Q: The target is the ribonuclease P protein component: MLKPLFTYQNKEKLKSRKIIKYIFEEGKSIKTYPLLIRYVESELEYQQVGVSVSKRNFKKAVDRNRIKRQLREAYRLHKSQILDKNKSYSVMILYIGKTHLESEKIHKVMHTLLNDIK

The starting binder is a nanobody, numbered sequentially along its chain: QVQLVESGGGLVQAGGSLRLSCAASGFTFDILAMGWYRQAPGKQRELVAAILRGNVEELADFVEGRFTISRGNAKNTVYLQMNSLSVEDTAVYYCATRVRTDSGYRRRYWGQGTQVTVSS

Backbone model:
């Protein structure tokens, strides 16, 4: 029996509205422009990650979706930076920039912030 | 001294049910999460179910609606109701709690485990 193909591991996608609410109420924040990360420790053996872009800063859905794709790509390439193997996290990554930035800049900031999760 | 005491394990036929209990004592720390992990021979320990603050639940995907976690009101106690058990559920089940210590660090404490064996 073949398992479904994965383009972005579905189990790693943060979908629970209750967990997202919990992150914003109880979570820690770390920030380096253009990213803000809110996170909590999780009892799962793997990370769960969601991304968000403010409608206030980017009114067109095309712009928000472009930035979301950049965030997800940056996360995929730098997720090894969550270095504490004894801990897992549920994470919301927010783009707080007011303009588009090059993917290279976003990757550098993502690398640093994911490493700083504690 | 922190203690977690599990009970309710045993031998059960496939399709059957068991209810595990865990009582925590010996601390006054803030409890961040409390729940159950399991470990089968040759496999890594994995989450089964946990209750976080605000009664937010984290459940492993393999539970698929078969298990329910609940909290005792006046006690540091959690229960795991396991229904529709199959042979793949055979494992040692560990109670665990994650707390915030007086120094602000987070720690996890483990029970000694209770064996669950599901026969076909």
């Amino acid at each position: 029996m073949l398992k479904p193909l994965f383009t972005y591991q579905n189990k790693e996608k943060l979908k629970s509205r209750k967990i997202i609410k919990y992150i914003f109420e109880e979570g820690k924040s770390i920030k380096t422009y253009p990213l803000l990360i809110r996170y909590v420790e999780s009892e799962l053996e793997y990370q769960q990650v969601g991304v968000s872009v403010s409608k206030r800063n980017f009114k067109k859905a095309v712009d928000r979706n472009r930035i979301k794709r950049q965030l997800r790509e940056a996360y995929r390439l730098h997720k090894s930076q969550i270095l504490d193997k004894n801990k897992s996290y549920s994470v919301m990554i927010l783009y707080i920039g007011k303009t588009h930035l090059e993917s290279e800049k976003i990757h550098k900031v993502m690398h640093t912030l994911l490493n700083d999760i504690k | 001294q922190v203690q977690l005491v599990e009970s309710g394990g045993g031998l059960v036929q496939a399709g059957g049910s068991l209810r595990l209990s865990c009582a925590a004592s010996g601390f006054t720390f803030d409890i961040l999460a409390m729940g159950w992990y399991r470990q089968a021979p040759g496999k890594q320990r994995e989450l089964v179910a946990a209750i976080l603050r605000g009664n937010v639940e984290e459940l492993a995907d393999f539970v698929e609606g078969r298990f329910t976690i609940s909290r005792g009101n006046a006690k540091n106690t959690v229960y795991l109701q396991m229904n529709s058990l199959s042979v793949e559920d055979t494992a040692v089940y560990y109670c665990a709690t994650r707390v915030r210590t007086d120094s602000g660090y987070r720690r996890r404490y483990w029970g000694q485990g209770t064996q669950v064996t599901v026969s076909s």

A: All the structures and binding outcomes here are computed predictions, and none has been measured.

Q: Would the mutant with R to N at binder position 98 be predicted to bind more weakly than the start, or more strongly?

A: More weakly, most likely. The swap removes a positive charge from CDR3, but neither design is placed reliably on the target, so contacts cannot explain the drop. The start remains the running best.

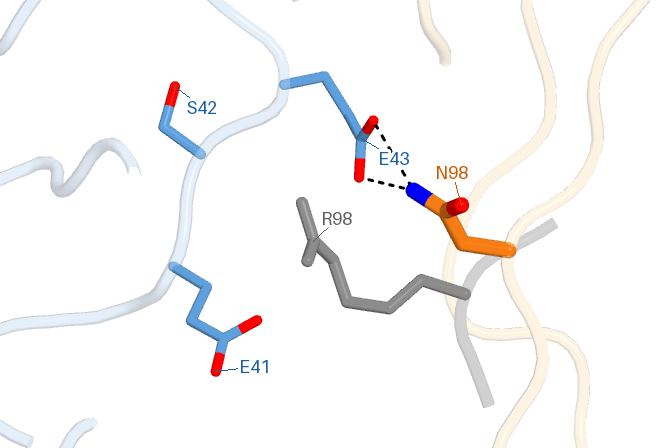
R to N at position 98 is shown near target E41, S42 and E43, with the old side chain gray, the new one orange and target residues blue. Only one of the repeated predictions is pictured each time, with dashes for its possible hydrogen bonds; the description keeps to bonds found in a majority of the models.

Q: I'm tempted to drop Y to E at position 105 from the panel. Would that mean missing a better predicted binder?

A: Yes, keep it; it is predicted to bind better and becomes the running best. This CDR3 glutamate makes no lasting contact with the target, and the tyrosine's placement is uncertain, so the reason for the gain is unclear.

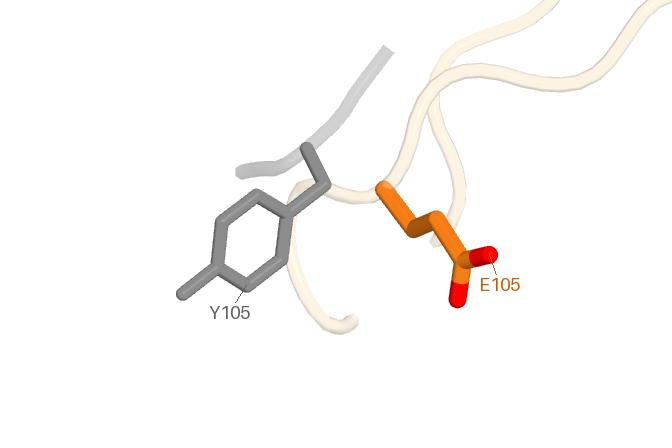
Y to E at position 105, with no target residue near enough to draw.

Q: With R to K at position 53 and E to N at position 58, does the modelled binder hold on more tightly?

A: Seemingly not; its predicted grip loosens greatly. In the running best's CDR2, R53 grazes target Y22, while E58 rests against target S42 and hydrogen-bonds to it and to the backbone of E43. The mutant has no dependable placement. Disturbing those bonds may be the cause, but the swaps are not separated.

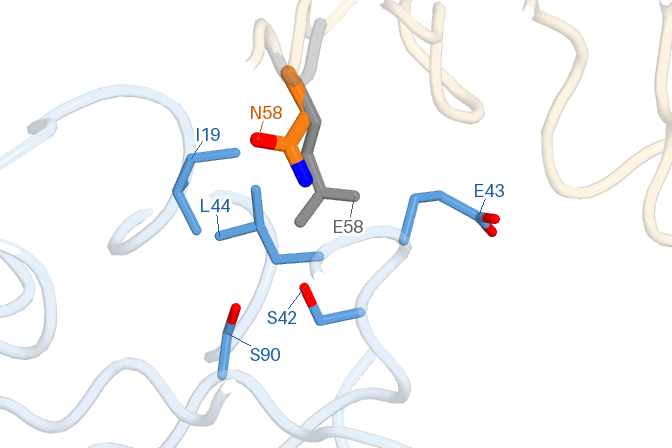
E to N at position 58, near target S42, E43 and L44.

Q: Would F to R at position 29 with V to L at position 56 make predicted binding weaker or stronger?

A: Much stronger, most likely, and both swaps join the running best. Position 29, in CDR1, has no persistent target contact either way. In CDR2, V56 lies against I19 and Y22 on a target helix, and the longer leucine reaches K18 as well. Binder L47 also gains contact with target E45, and binder R53 forms a salt bridge with target E26. Fuller coverage of the helix is a plausible reason, though this pair alone cannot assign credit.

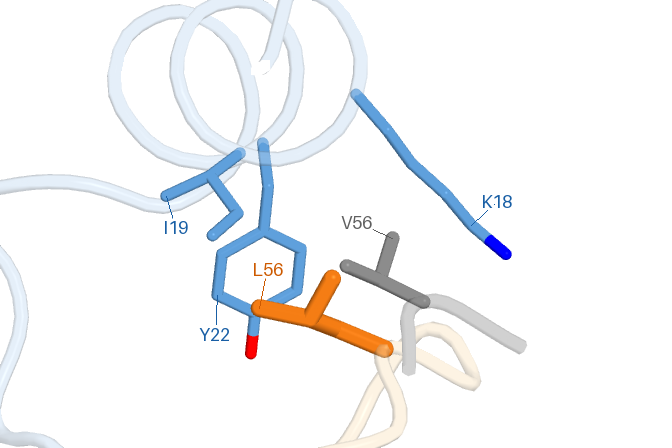
V to L at position 56, beside target K18, I19 and Y22.

Q: Would I miss an improvement by dropping A to G at position 33 with L to Y at position 59?

A: No, drop it; predicted binding declines sharply. Binder A33, in CDR1, sits against target E43, and binder L59, in CDR2, only brushes target L44. The mutant finds no clear binding position. Glycine removes a methyl group and frees the backbone, while tyrosine adds bulk, and either could be responsible.

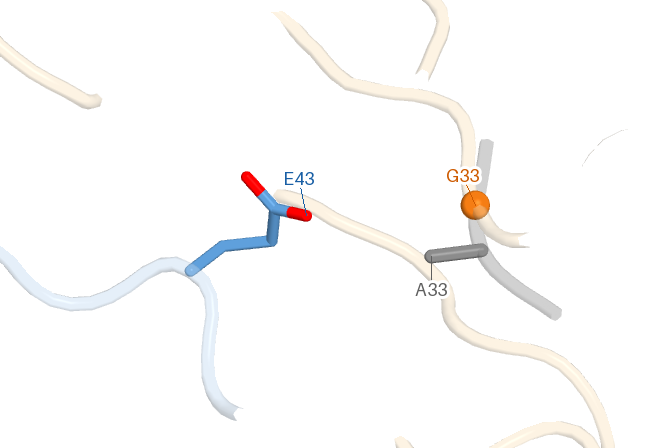
A to G at position 33, beside target E43.

Q: Does A to T at position 33 with L to V at position 56 tighten the predicted hold?

A: Seemingly not; the modelled hold is far looser. Binder T33 hydrogen-bonds to target E43, where alanine simply rests against it, but V56 no longer reaches target K18. Binder L47 also loses target E45, and binder R53 loses its backbone hydrogen bond to target Y22. The new bond apparently does not make up for these losses.

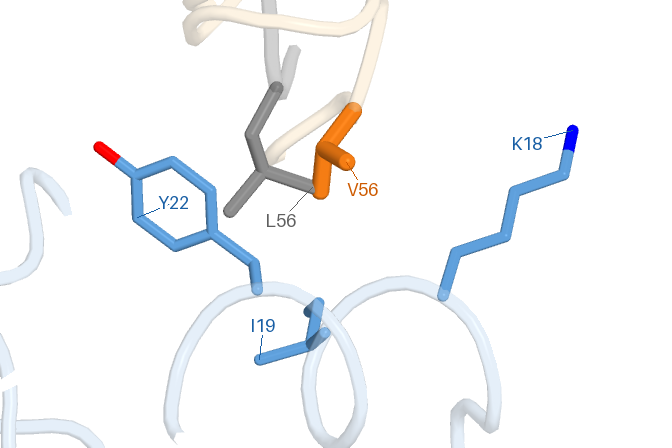
L to V at position 56, beside target K18, I19 and Y22.

Q: Should I expect weaker or stronger binding from R to D at both positions 98 and 106?

A: Far weaker, by the prediction. Both CDR3 arginines form salt bridges with target E41, and R98 also pairs with target E43. R106 hydrogen-bonds to the backbone of target K118, though it lies near the target's positive K28 and K87. With aspartates, no convincing complex emerges, probably because negative charges would now face the glutamates.

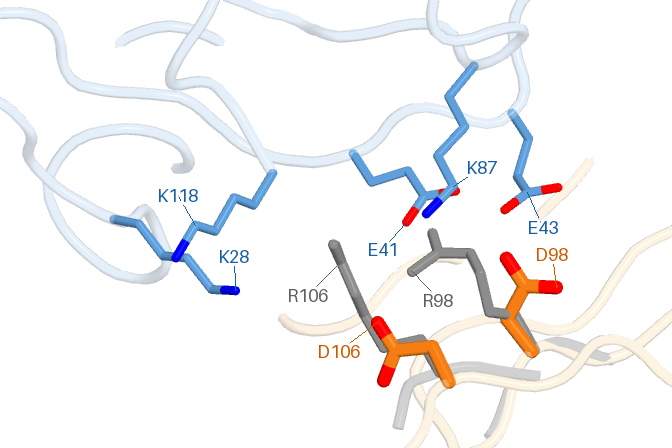
R to D at positions 98 and 106, overlaid on the earlier pose near target K28, E41, E43, K87 and K118.

Q: I'm inclined to skip L to D at both positions 56 and 59. Would I lose anything?

A: No, skip it; computed binding falls steeply, and the binder's placement becomes uncertain. Binder L56 covers target K18, I19 and Y22, whereas L59 only skims target L44. A short, charged side chain should suit that largely nonpolar helix patch poorly, although the swap at 59 may contribute.

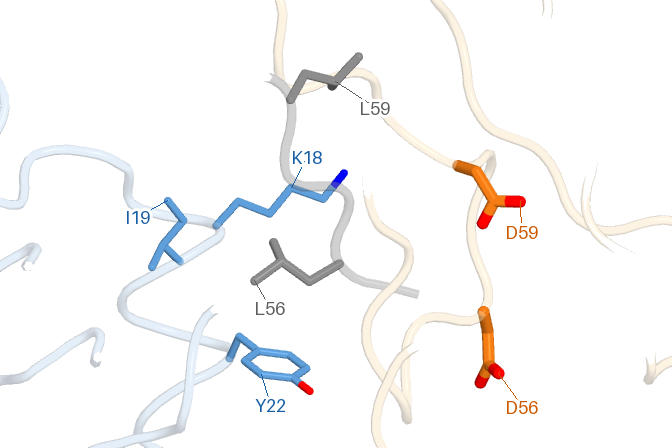
L to D at positions 56 and 59, overlaid on the earlier pose near target K18, I19 and Y22.

Q: Is the mutant with L to R at position 52 and E to V at position 58 expected to grip more tightly?

A: Seemingly not; its predicted grip is much weaker, with no settled arrangement. In CDR2, L52 lies against target Y22, while E58 hydrogen-bonds to the target loop at S42 and E43 and touches its L44. Arginine brings charge to a nonpolar contact, and valine's side chain cannot hydrogen-bond, so both are suspects.

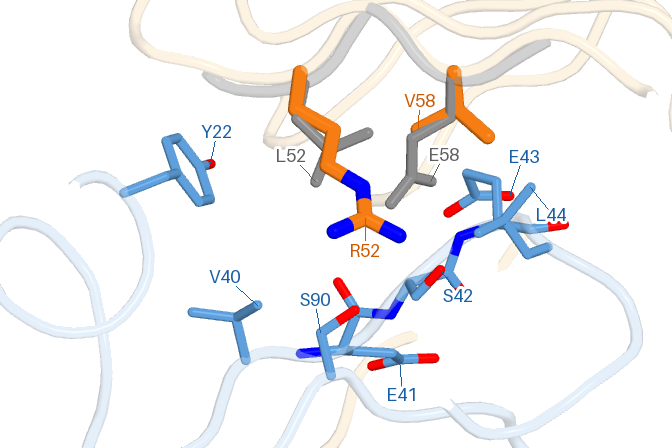
L to R at position 52 and E to V at position 58, overlaid on the earlier pose near target Y22, S42, E43 and L44.

Q: Which way would L to I at position 59 with R to D at position 98 move predicted binding?

A: Toward much weaker, most likely, and the mutant cannot be positioned with confidence. Isoleucine is a mild change at a glancing contact with target L44. Reversing the charge that pairs with target E41 and E43 seems the likelier cause, though it is not isolated.

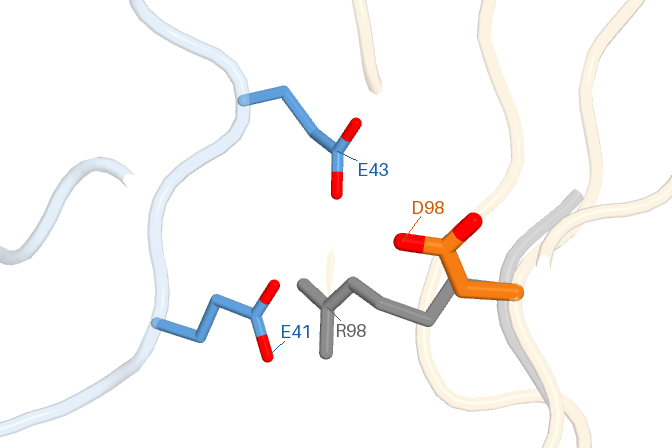
R to D at position 98, overlaid on the earlier pose near target E41 and E43.

Q: If I leave out R to K at position 108, am I missing a better candidate?

A: No, leave it out; predicted binding declines. Lysine keeps this CDR3 position's salt bridge with target E43, but binder L47 loses contact with target E45. Charge alone seems insufficient, and arginine's broader hydrogen-bonding tip may fit better.

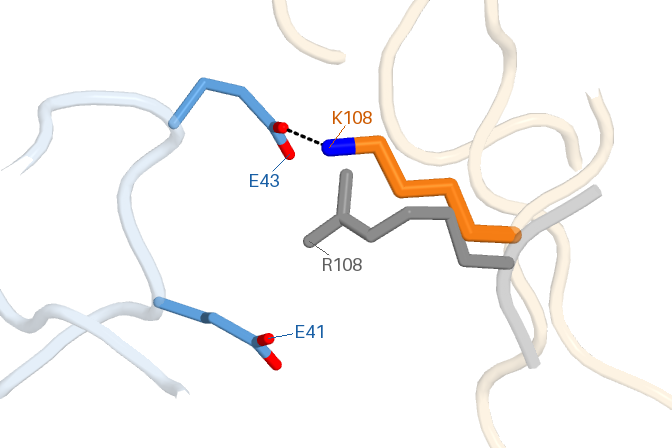
R to K at position 108, near target E41 and E43.

Q: Does R to W at position 53 with E to L at position 58 give a firmer modelled hold?

A: Seemingly not; the computed hold slackens greatly, leaving no trustworthy placement. Binder R53 has a salt bridge with target E26 and a backbone hydrogen bond to Y22, while binder E58 bonds to target S42 and E43. Tryptophan lacks the charge and leucine the polar tip, so either loss might explain it.

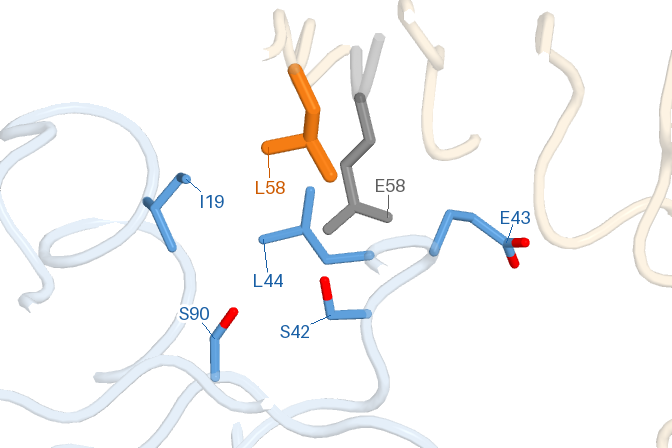
E to L at position 58, near target S42, E43 and L44.

Q: Would R to T at position 98 with R to D at position 108 be predicted weaker than the running best, or stronger?

A: Far weaker, most likely, with no well-defined complex. Both arginines pair with target E43, and R98 with target E41 too. The swaps remove both positive partners and add a negative one, which probably leaves this acidic patch repelling the binder.

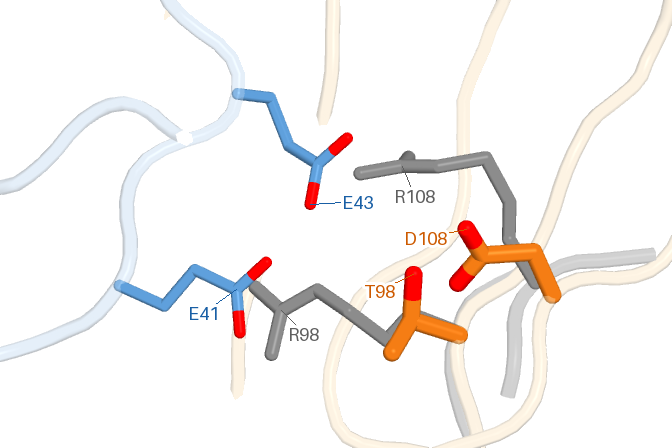
R to T at position 98 and R to D at position 108, overlaid on the earlier pose near target E41 and E43.

Q: I'm tempted to pass over L to F at position 52. Would that cost me an improvement?

A: No; expected binding drops a long way. Leucine nestles against target Y22, but with phenylalanine the binder has no reliable position. Both are hydrophobic, so the larger, rigid ring is presumably a poor fit.

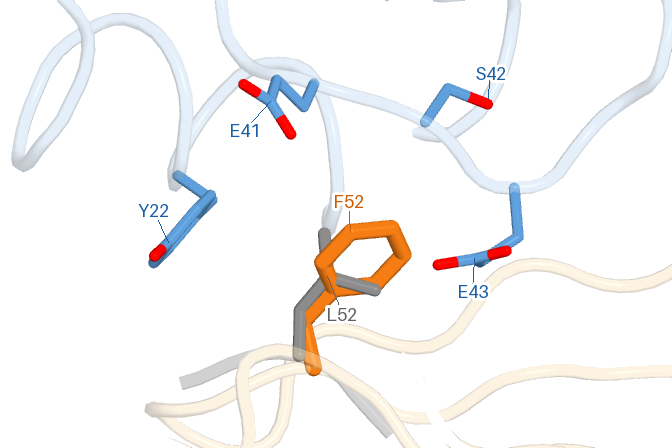
L to F at position 52, near target Y22, E41, S42 and E43.

Q: Does L to V at position 56, on its own, tighten the predicted grip?

A: Seemingly not; the modelled grip loosens greatly. Valine keeps target I19 and Y22 but loses K18. Binder L47 and E58 lose their contacts with target E45 and L44 respectively, and binder R53 loses its backbone bond to target Y22. Since binder R29 stays, this isolates leucine's contribution: its extra reach appears to help seat the wider interface.

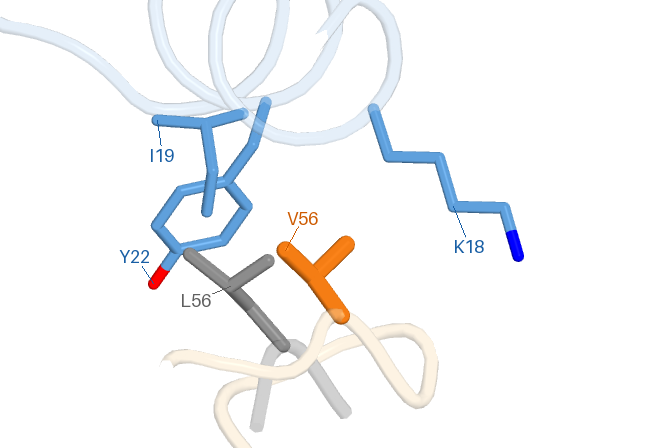
L to V at position 56, with target K18, I19 and Y22.

Q: Is predicted binding weaker or stronger with R to H at position 98 and R to Y at position 106?

A: Much weaker, most likely, and where the binder sits is unresolved. Histidine and tyrosine are largely uncharged, so they probably cannot replace the arginines' salt bridges to the target's E41 and E43 patch.

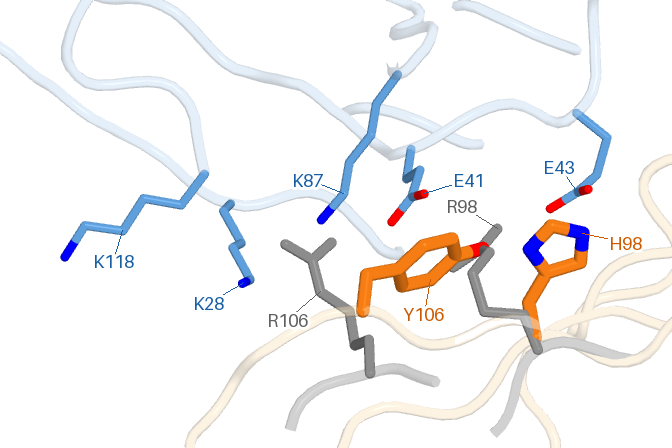
R to H at position 98 and R to Y at position 106, overlaid on the earlier pose near target K28, E41, E43, K87 and K118.

Q: Would dropping L to W at position 59 with R to T at position 106 cost me an improvement?

A: Yes, keep it; it is predicted to bind better, and both swaps enter the running best. Tryptophan, like leucine, only brushes target L44. Threonine gives up the salt bridge to target E41 and the bond to target K118's backbone, but hydrogen-bonds to target E41 and K87. Binder L47 no longer rests against target E45. Removing a positive charge near target K28 and K87 may outweigh these losses, though neither swap is tested alone.

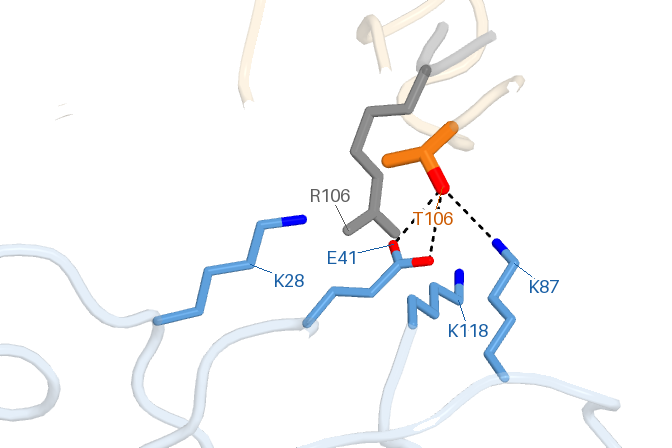
R to T at position 106, near target K28, E41, K87 and K118.

Q: With L to T at position 56, does the modelled binder hold on more tightly?

A: Seemingly not; its predicted hold is far weaker. Threonine touches target K18 but loses I19 and Y22, and the binder shifts. Binder R53 and T106 lose their hydrogen bonds to target Y22 and K87 respectively, although binder R100 moves away from the like-charged target K28. Threonine seems too short and polar for this patch.

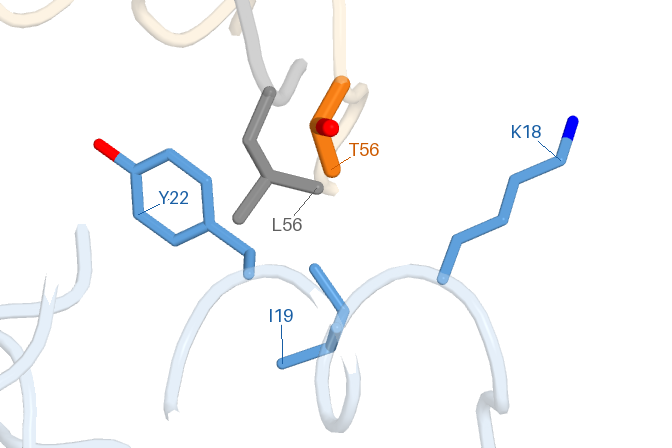
L to T at position 56, beside target K18, I19 and Y22.

Q: Would E to Y at position 58 with R to S at position 108 weaken or strengthen predicted binding?

A: Weaken it greatly, most likely, leaving no credible placement. Binder E58 bonds to the backbone of target E43, while binder R108 pairs with that residue's side chain. Bulky tyrosine and short, neutral serine probably give up both holds.

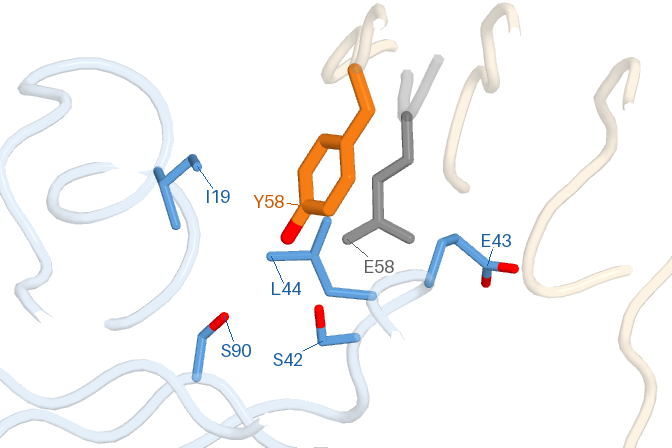
E to Y at position 58, near target S42, E43 and L44.

Q: Which design ranks best overall?

A: The one with F to R at position 29, V to L at position 56, L to W at position 59, Y to E at position 105 and R to T at position 106. It is predicted to bind far better than the start, with moderate confidence in its interface.

Its sequence is: QVQLVESGGGLVQAGGSLRLSCAASGFTRDILAMGWYRQAPGKQRELVAAILRGNLEEWADFVEGRFTISRGNAKNTVYLQMNSLSVEDTAVYYCATRVRTDSGETRRYWGQGTQVTVSS

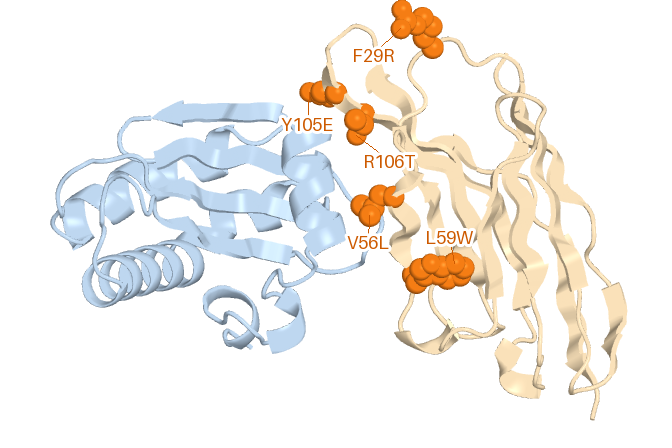
The whole final complex, with the target pale blue, the binder pale orange and side chains that differ from the start as orange spheres.

Q: What does this target want from a binder?

A: The predictions favor arginines at binder positions 98 and 108, facing target E41 and E43. Target E43 is a hub: binder A33, A50 and framework L47 surround it, framework Y37 hydrogen-bonds to it, and binder E58 holds its backbone. On the target helix, they favor leucine at binder position 52 against Y22 and at 56 across K18, I19 and Y22, with binder R53 adding a backbone bond.

A small, neutral hydrogen-bonding side chain appears to suit position 106, between target E41 and K87, though that evidence comes from a paired swap, as does the case for keeping A33, R53 and E58. Binder positions 29, 59 and 105 make little direct contact. The predictions argue against removing or reversing the charges at 98 and 108, against even lysine at 108, against phenylalanine at 52, and against shorter or polar side chains at 56.